The target is an NADH:ubiquinone oxidoreductase intermediate-associated protein 30 domain-containing protein from Roseobacteraceae.

Target sequence: MGLAARRASFAVKARTAMQIDFQTPDDWRFISDQVMGGVSTGGVDFHGTGGRHFATLVGDVSTENNGGFIQIRRDVDGLPAGATAMVLTVRGNGAAYKVHLRTRQSERPWHYFAASFDAPAEWTDITLPLADFAPNKDHLQAPVRPTEVRSIGIVAYGADYHANLDIAGIVLR

Starting nanobody, numbered sequentially along the chain: EVQLVESGGGVVQPGGSLRLSCVASRIIYRDDLMAWYRQTPGNQRDWLATIDYDGYAFYADSVKGRFTVSRDNAKNTVYLQMNSLRPEDTALYYCRDGWTQYWGQGTLVTVSS

The predicted pose of the binder on its target:
């Protein structure tokens, strides 16, 4: 057990990082653009095979009728004050996906900060620095303040495409 | 468990008005959007209107100017005020939130001369 391996283990133990898993389906809700008149279709399934729990977001995203998303979302009561990055454990069909953060500044559900990621075919840890989350409205003041975050959305957004994304974890560090 | 119950449907003459209600069995959160749909037999459900928690609303072109959505958060209720009703507005009307994947029973509106 070398110092380098202990540093990785120590870093995890020395920081009280928020860990979000997918063992509790009731923490998550599936939402499509149909609440806004869109026509995207899809759903979410939860799995727990081989000791790994994950959600699968799957569907067909359509931008017709001013739509263009399917997502899963959960509420949070802030992220840790010292958090600087969100680490996702994902795999998928190689397409791009987004994380949408709604904060105390989000006066409407469609006001958010966003960052993009690609979902490779193999399980991959992807780091999204909080500083890279961009607001979609002028009144939202970047950078995201972690303690102001109120919900996390995992979103297939913005184009006509087939979504197929597995997500097994989210760590705030 | 979330249940949405639609009511207020009935028979009305062309040009008349009705107000529909949608009562939620749980507290509606500030992030929740509520929507109204309608359906005629053999057709897909048509989106009509959406309202956010603070009362900001938007509408399908087919009902804009005739229908108004509103809400009373203290009663967990969303309303659809329908004016200048036409025979083609005859349908089963549903409300929906962003949390459920299921439709309720709806409330029937019949507009007949």
């Amino acid at each position: 057990m070398g110092l380098a391996a202990r540093r990785a283990s120590f870093a995890v133990k020395a920081r009280t990082a928020m860990q979000i898993d997918f063992q509790t389906p009731d923490d998550w809700r599936f939402i499509s653009d149909q609440v806004m008149g869109g026509v995207s279709t899809g759903g979410v399934d939860f799995h727990g095979t081989g000791g790994r729990h994950f959600a699968t977001l799957v569907g067909d995203v359509s931008t017709e009728n001013n739509g263009g998303f399917i997502q899963i979302r959960r509420d949070v009561d802030g992220l840790p004050a010292g958090a600087t990055a969100m680490v996702l454990t994902v795999r998928g069909n190689g397409a791009a996906y987004k994380v949408h953060l709604r904060t105390r500044q989000s006066e409407r559900p469609w006001h958010y900060f966003a960052a993009s990621f690609d979902a490779p075919a193999e399980w991959t840890d992807i780091t999204l620095p909080l500083a890279d989350f961009a607001p979609n409205k002028d009144h939202l003041q970047a950078p995201v303040r972690p303690t102001e975050v109120r919900s996390i959305g995992i979103v297939a957004y913005g184009a006509d495409y087939h979504a197929n994304l597995d997500i097994a974890g989210i760590v705030l560090r | 468990e979330v249940q949405l119950v639609e009511s207020g449907g009935g028979v009305v003459q062309p040009g008349g008005s009705l107000r529909l209600s949608c009562v939620a069995s749980r507290i509606i959160y500030r992030d929740d959007l509520m929507a109204w749909y309608r359906q005629t037999p053999g057709n897909q459900r048509d989106w009509l209107a959406t309202i956010d928690y603070d009362g900001y609303a938007f509408y399908a072109d087919s009902v804009k100017g005739r229908f108004t959505v509103s809400r009373d958060n203290a009663k967990n209720t969303v309303y659809l005020q329908m004016n200048s009703l036409r025979p083609e507005d005859t349908a089963l009307y549903y409300c929906r939130d962003g949390w459920t994947q299921y439709w309720g029973q709806g409330t029937l509106v019949t507009v007949s001369s």

All structures and effects described here come from computation, and none was measured in an experiment.

What does F58E, in the nanobody's CDR2, do to the starting design? The mutant scores far below it. F58 packs against the target's M36 and W110, whereas the glutamate version has no reliable modelled pose. A charged carboxylate is probably a poor substitute for a ring between these greasy side chains. The starting design remains the parent, the best design so far and the one on which the next mutant is built.

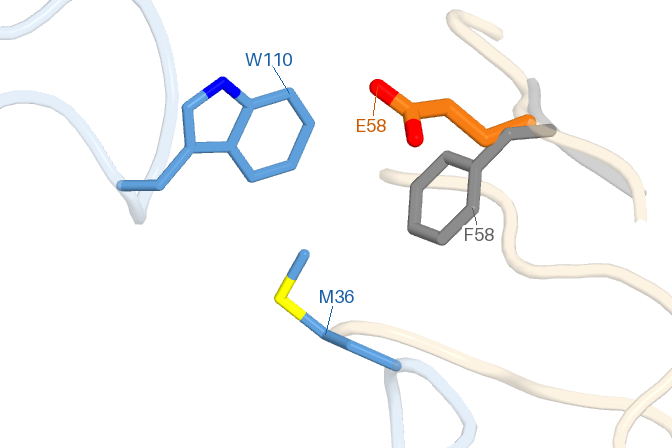
F58E beside the target's M36 and W110, with the old side chain in gray, the new one in orange and target residues in blue. In every panel, a dashed line is a polar contact in that particular model; the text goes by what most predictions agree on, which may be fewer bonds.

How does D32N+F58K, in CDR1 and CDR2, compare with the parent? It is predicted to weaken binding. The binder's D32 only grazes the target's R29, while F58 again gives up its ring, and the mutant cannot be placed with confidence. The result fits a preference for a nonpolar residue at 58, although the two swaps cannot be separated.

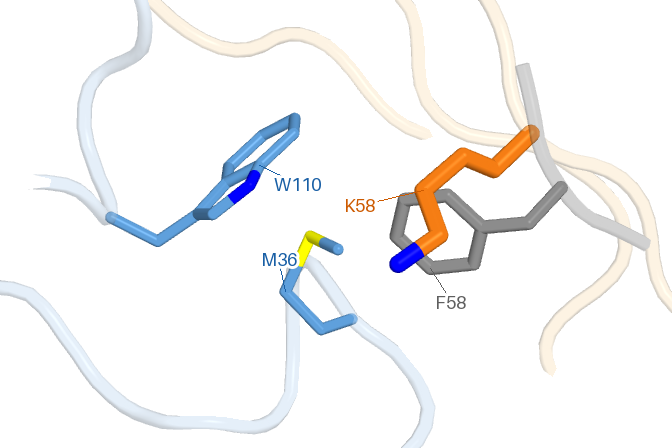
F58K with the target's M36 and W110.

What about D32I alone in CDR1? This swap is predicted to be harmful, and it yields no dependable pose. The aspartate's faint contact with the target's R29 explains little, though its negative charge may suit the neighborhood of an arginine.

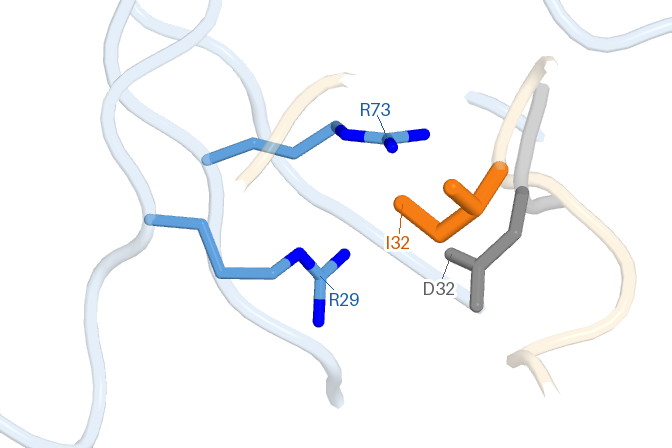
D32I with the target's R29 and R73.

What happens with D52V+R96K, in CDR2 and CDR3? The mutant scores above the parent and takes its place. D52 forms a salt bridge with the target's R108, and valine trades this for packing on P109 and W110 in the same loop. The binder's R96 has no consistent contact, while lysine rests against the target's Q34. Nonpolar contact with the proline and tryptophan may be worth more than the charge pair, but this mutant alone cannot assign the credit.

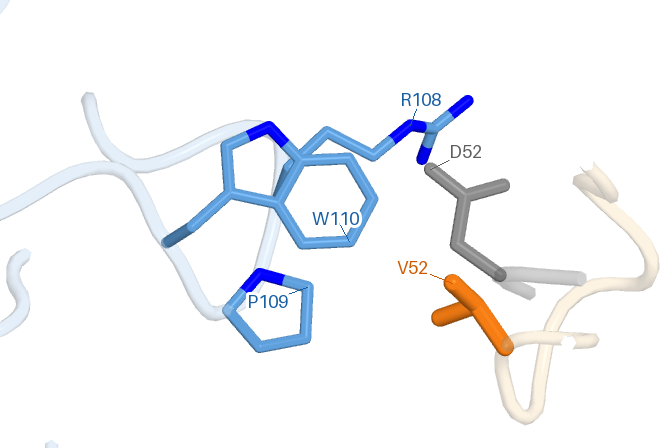
D52V with the target's R108, P109 and W110.

How does L33M in CDR1 fare? It is predicted to strengthen binding and is carried forward. In the parent, L33 packs on V35 and M36 in a target helix. Methionine keeps both and also reaches P109 and W110. Its longer, unbranched side chain seems able to join the helix and the loop into one hydrophobic contact surface.

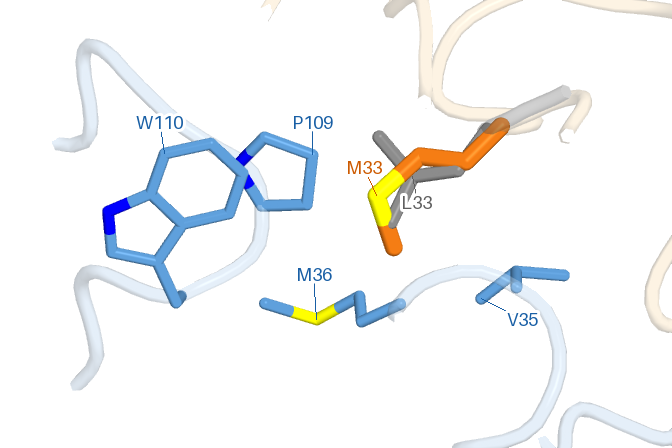
L33M with the target's V35, M36, P109 and W110.

What is the effect of R30T+G98S, in CDR1 and CDR3? The pair scores below the parent. Neither arginine nor threonine at binder position 30 makes a lasting contact. G98 lies lightly against the target's F30, I31, S32 and V35, while serine packs on I31. Even a small side chain might disturb the fit of CDR3 along this strand, but either swap could be responsible.

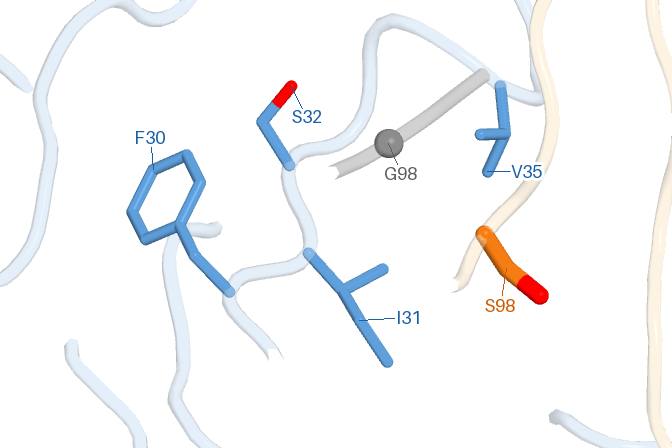
G98S with the target's F30, I31, S32 and V35.

Where does Y56V, in CDR2, stand against the parent? Below it. The tyrosine packs on the target's R108 and W110, and valine retains only R108. The binder's T50 picks up a contact with the target's M36, evidently without making up the difference. Valine is hydrophobic but probably too short to replace a ring that spans both residues.

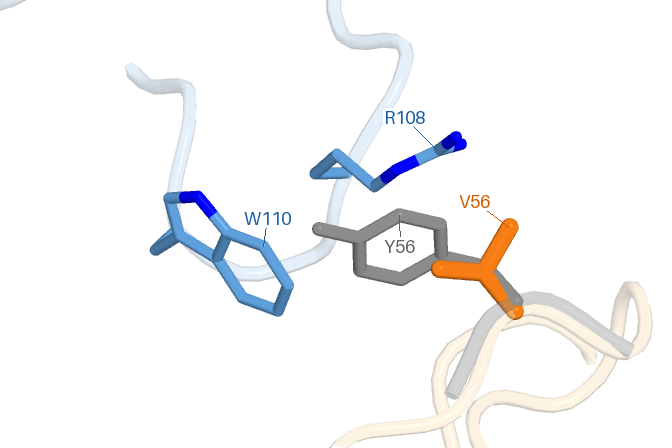
Y56V with the target's R108 and W110.

And Y56S at the same position? This swap is predicted to weaken binding greatly. Serine loses the target's W110 and hardly reaches R108. Elsewhere, the binder's Y37 gains packing on the target's Q34 while K96 loses it. Serine offers a hydroxyl, as tyrosine does, so the ring's broad surface is the likelier source of tyrosine's value.

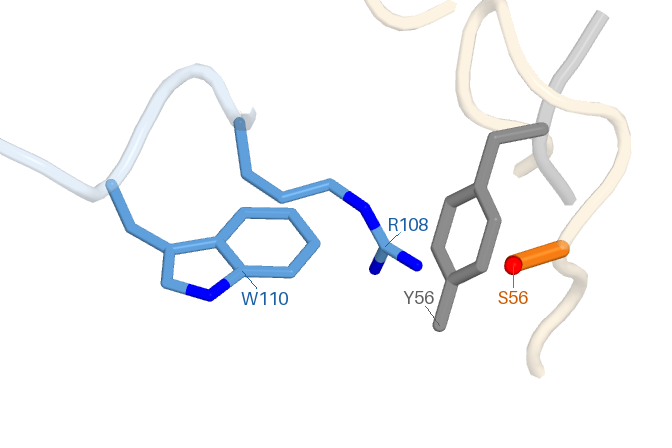
Y56S with the target's R108 and W110.

What does the reversion V52D do while K96 stays in place? It scores below the parent. Aspartate restores the salt bridge with the target's R108 and still touches P109, but it loses the packing that valine has on W110. This isolates position 52 and shows that the predictions prefer valine here. An exposed salt bridge competes with water, so it may contribute less than covering part of a tryptophan.

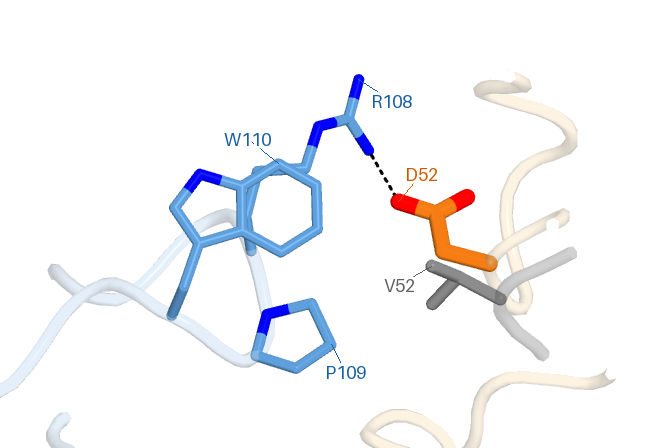
V52D with the target's R108, P109 and W110.

How is A35E, at the end of CDR1, tolerated? It is predicted to be very harmful. The binder's alanine packs against the target's V35, and with glutamate there is no trustworthy pose. A site that suits a methyl group probably offers neither the room nor the polar partners that a carboxylate needs.

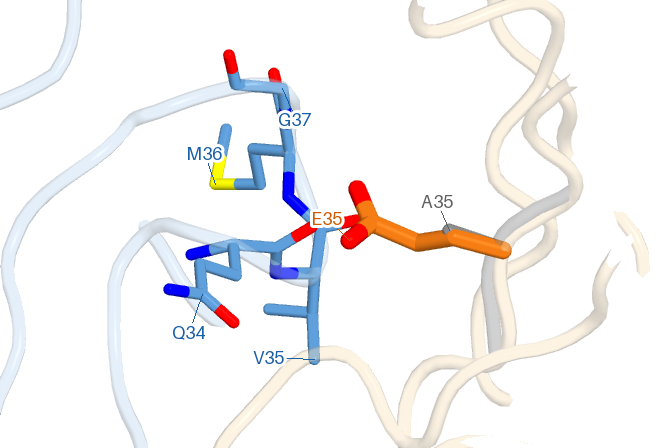
A35E laid onto the parent's pose, with the target's Q34, V35, M36 and G37.

What comes of W99L in CDR3? The swap is predicted to be helpful, and the mutant becomes the parent. Tryptophan and leucine both pack on the target's R29, so the contacts do not explain the gain. The bulky indole may simply be harder to accommodate beside this strand.

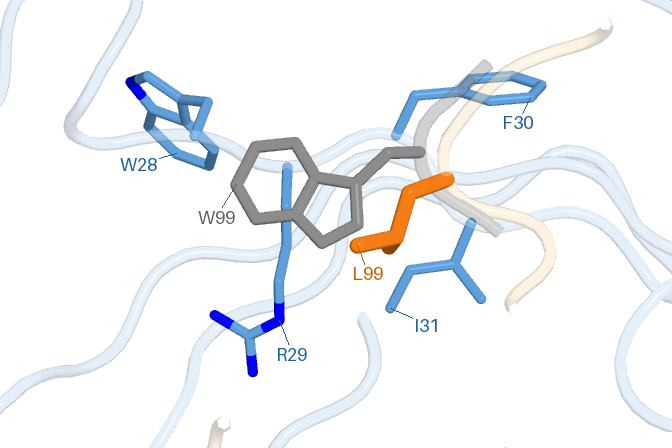
W99L with the target's W28, R29, F30 and I31.

How does G98L, one residue earlier, score? Far below the parent. In the current model, G98 makes a backbone-to-backbone hydrogen bond with the target's S32, whereas the leucine mutant has no convincing pose. Glycine lets two backbones approach closely and can adopt angles that other residues resist. Leucine probably obstructs that arrangement, which would also fit the earlier mutant containing G98S.

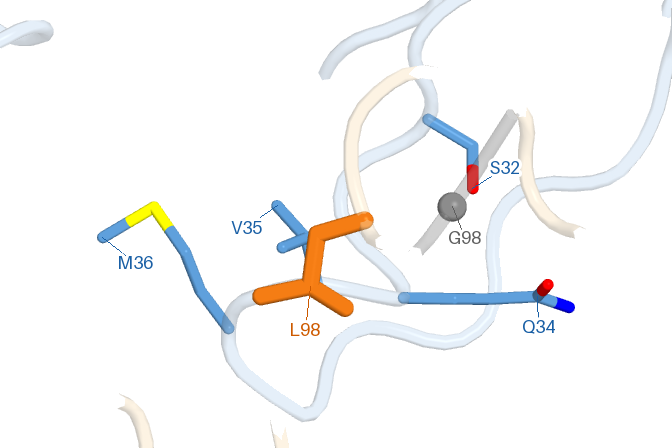
G98L laid onto the parent's pose, with the target's S32, Q34, V35 and M36.

What does Y56D do in CDR2? A large weakening of binding is predicted. Aspartate forms a salt bridge with the target's R108 but gives up tyrosine's packing on R108 and W110. The binder's T50 gains contact with the target's M36, and G98 loses its backbone bond to the target's S32. All three replacements at 56 lose W110 and score below tyrosine, suggesting that a complementary charge cannot stand in for the ring.

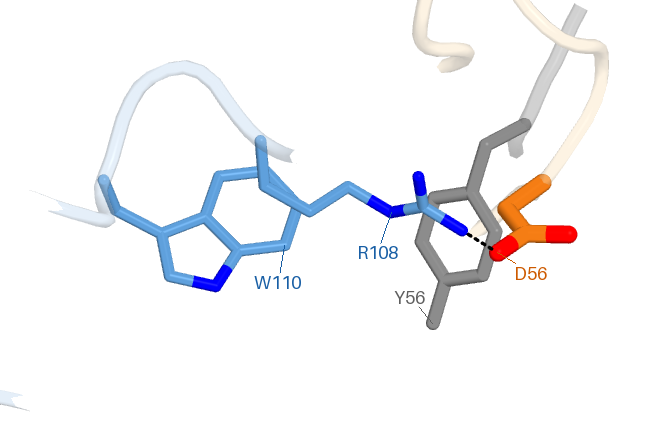
Y56D with the target's R108 and W110.

What about V52F, also in CDR2? This mutant scores far below the parent. Phenylalanine packs on the target's P109 and W110 just as valine does, but the binder's M33 loses its own contact with W110. The larger ring may crowd that neighbor. Taken with the aspartate result, this suggests that position 52 needs a side chain that is both nonpolar and compact.

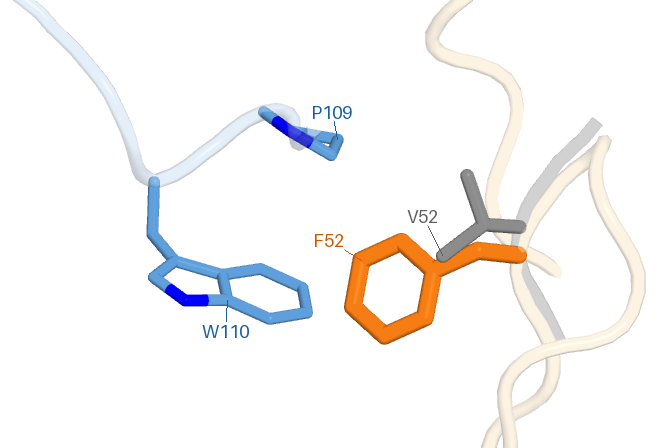
V52F with the target's P109 and W110.

How does Y29E+T50I, in CDR1 and CDR2, turn out? The combination is predicted to be very harmful. In the parent, the binder's Y29 packs on the target's R29, and T50 hydrogen-bonds to the backbone of the target's V35. The mutant's pose is too uncertain to interpret. Glutamate removes an aromatic face and isoleucine removes a hydroxyl, and either loss or both could account for the drop.

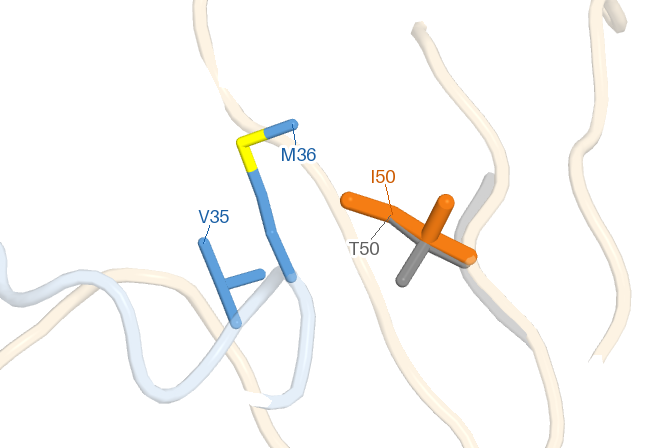
T50I with the target's V35 and M36.

What is the effect of L99F in CDR3? It is predicted to be harmless, scoring about level with the parent, and leucine stays. Phenylalanine keeps the packing on the target's R29 and adds I31, yet the extra contact brings no clear benefit. The position seems to accept either of these hydrophobic residues more readily than the larger tryptophan.

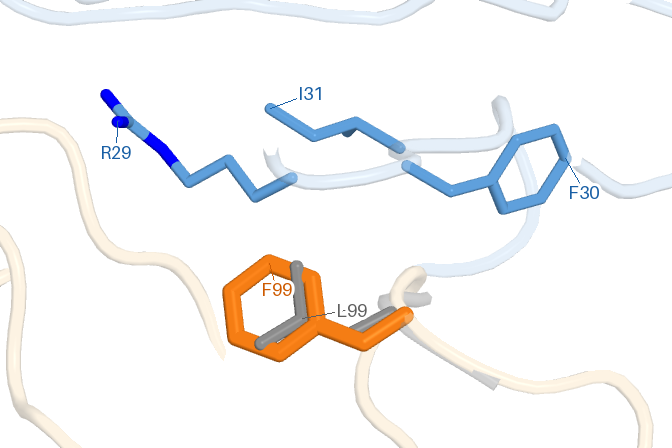
L99F with the target's R29, F30 and I31.

How does the reversion K96R in CDR3 compare? It scores below the parent. Lysine now only brushes the target's Q34, while arginine forms a hydrogen bond with it, so the contacts do not account for the outcome. Still, each half of D52V+R96K has now been reversed alone, and both swaps appear to contribute.

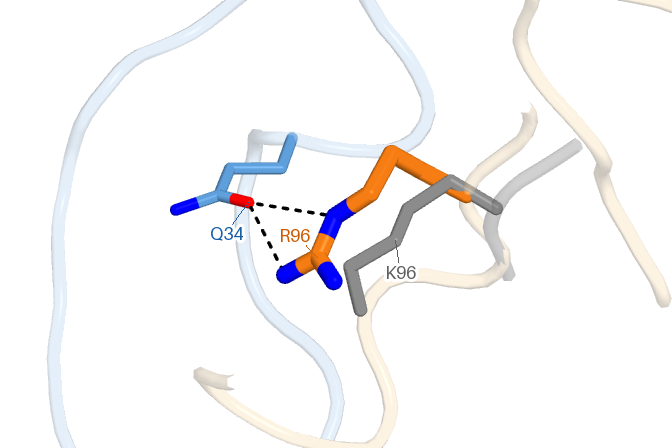
K96R with the target's Q34.

What does the reversion M33L do to CDR1 in this parent? It is predicted to weaken binding sharply. Leucine packs on the target's V35, M36 and W110 but misses P109, which methionine reaches. The binder's D31 also loses contact with P109, and a new salt bridge between the binder's D32 and the target's R29 does not compensate. In both comparisons at position 33, the side chain that touches all four target residues scores higher, which points to methionine's reach as its advantage.

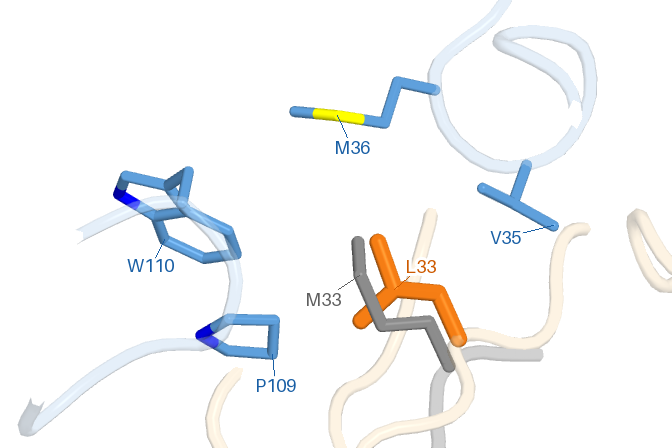
M33L with the target's V35, M36, P109 and W110.

The best design overall carries L33M+D52V+R96K+W99L. It scores far above the starting nanobody, and its interface is predicted with moderate confidence.

Final sequence: EVQLVESGGGVVQPGGSLRLSCVASRIIYRDDMMAWYRQTPGNQRDWLATIVYDGYAFYADSVKGRFTVSRDNAKNTVYLQMNSLRPEDTALYYCKDGLTQYWGQGTLVTVSS

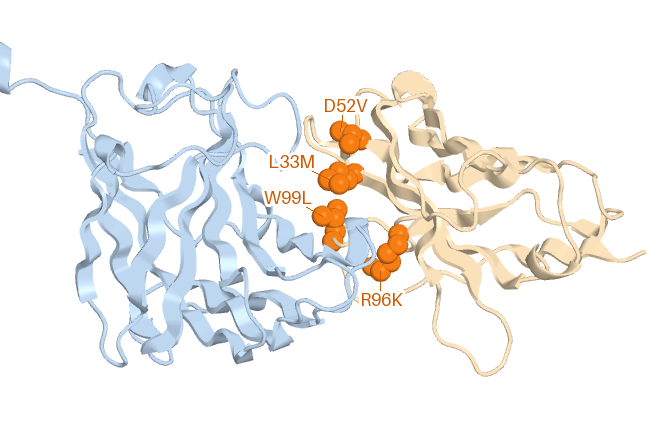
The whole final complex, with the target in pale blue, the binder in pale orange and the side chains that differ from the start as orange spheres.

For this target, the predictions favor a closely fitted nonpolar surface over V35 and M36 in the helix and P109 and W110 in the loop. On the binder, that means a long, flexible methionine at 33, a small alanine at 35, a compact valine at 52 and aromatic rings at 56 and 58. Along the target's strand from R29 to S32, they favor glycine at binder position 98 for backbone pairing and leucine or phenylalanine at 99. Near the target's Q34, lysine at 96 is preferred to arginine.

Other modelled contacts surround this core, although none is tested by a single swap. The binder's Y37 and T50 hydrogen-bond to the helix backbone, W47 packs on the target's M36 and G37, and Y29 lies against the target's R29. The binder's D31 forms salt bridges with the target's R29 and R73 despite the nearby like charge of D75, and D54 pairs with the target's R108.

The predictions disfavor acidic residues at binder positions 35, 52, 56 and 58, even where they gain a salt bridge, as well as added bulk at 52 or 98, small side chains at 56 and isoleucine in place of D32. Above all, they favor keeping the target's P109 and W110 covered by side chains that fit together without crowding.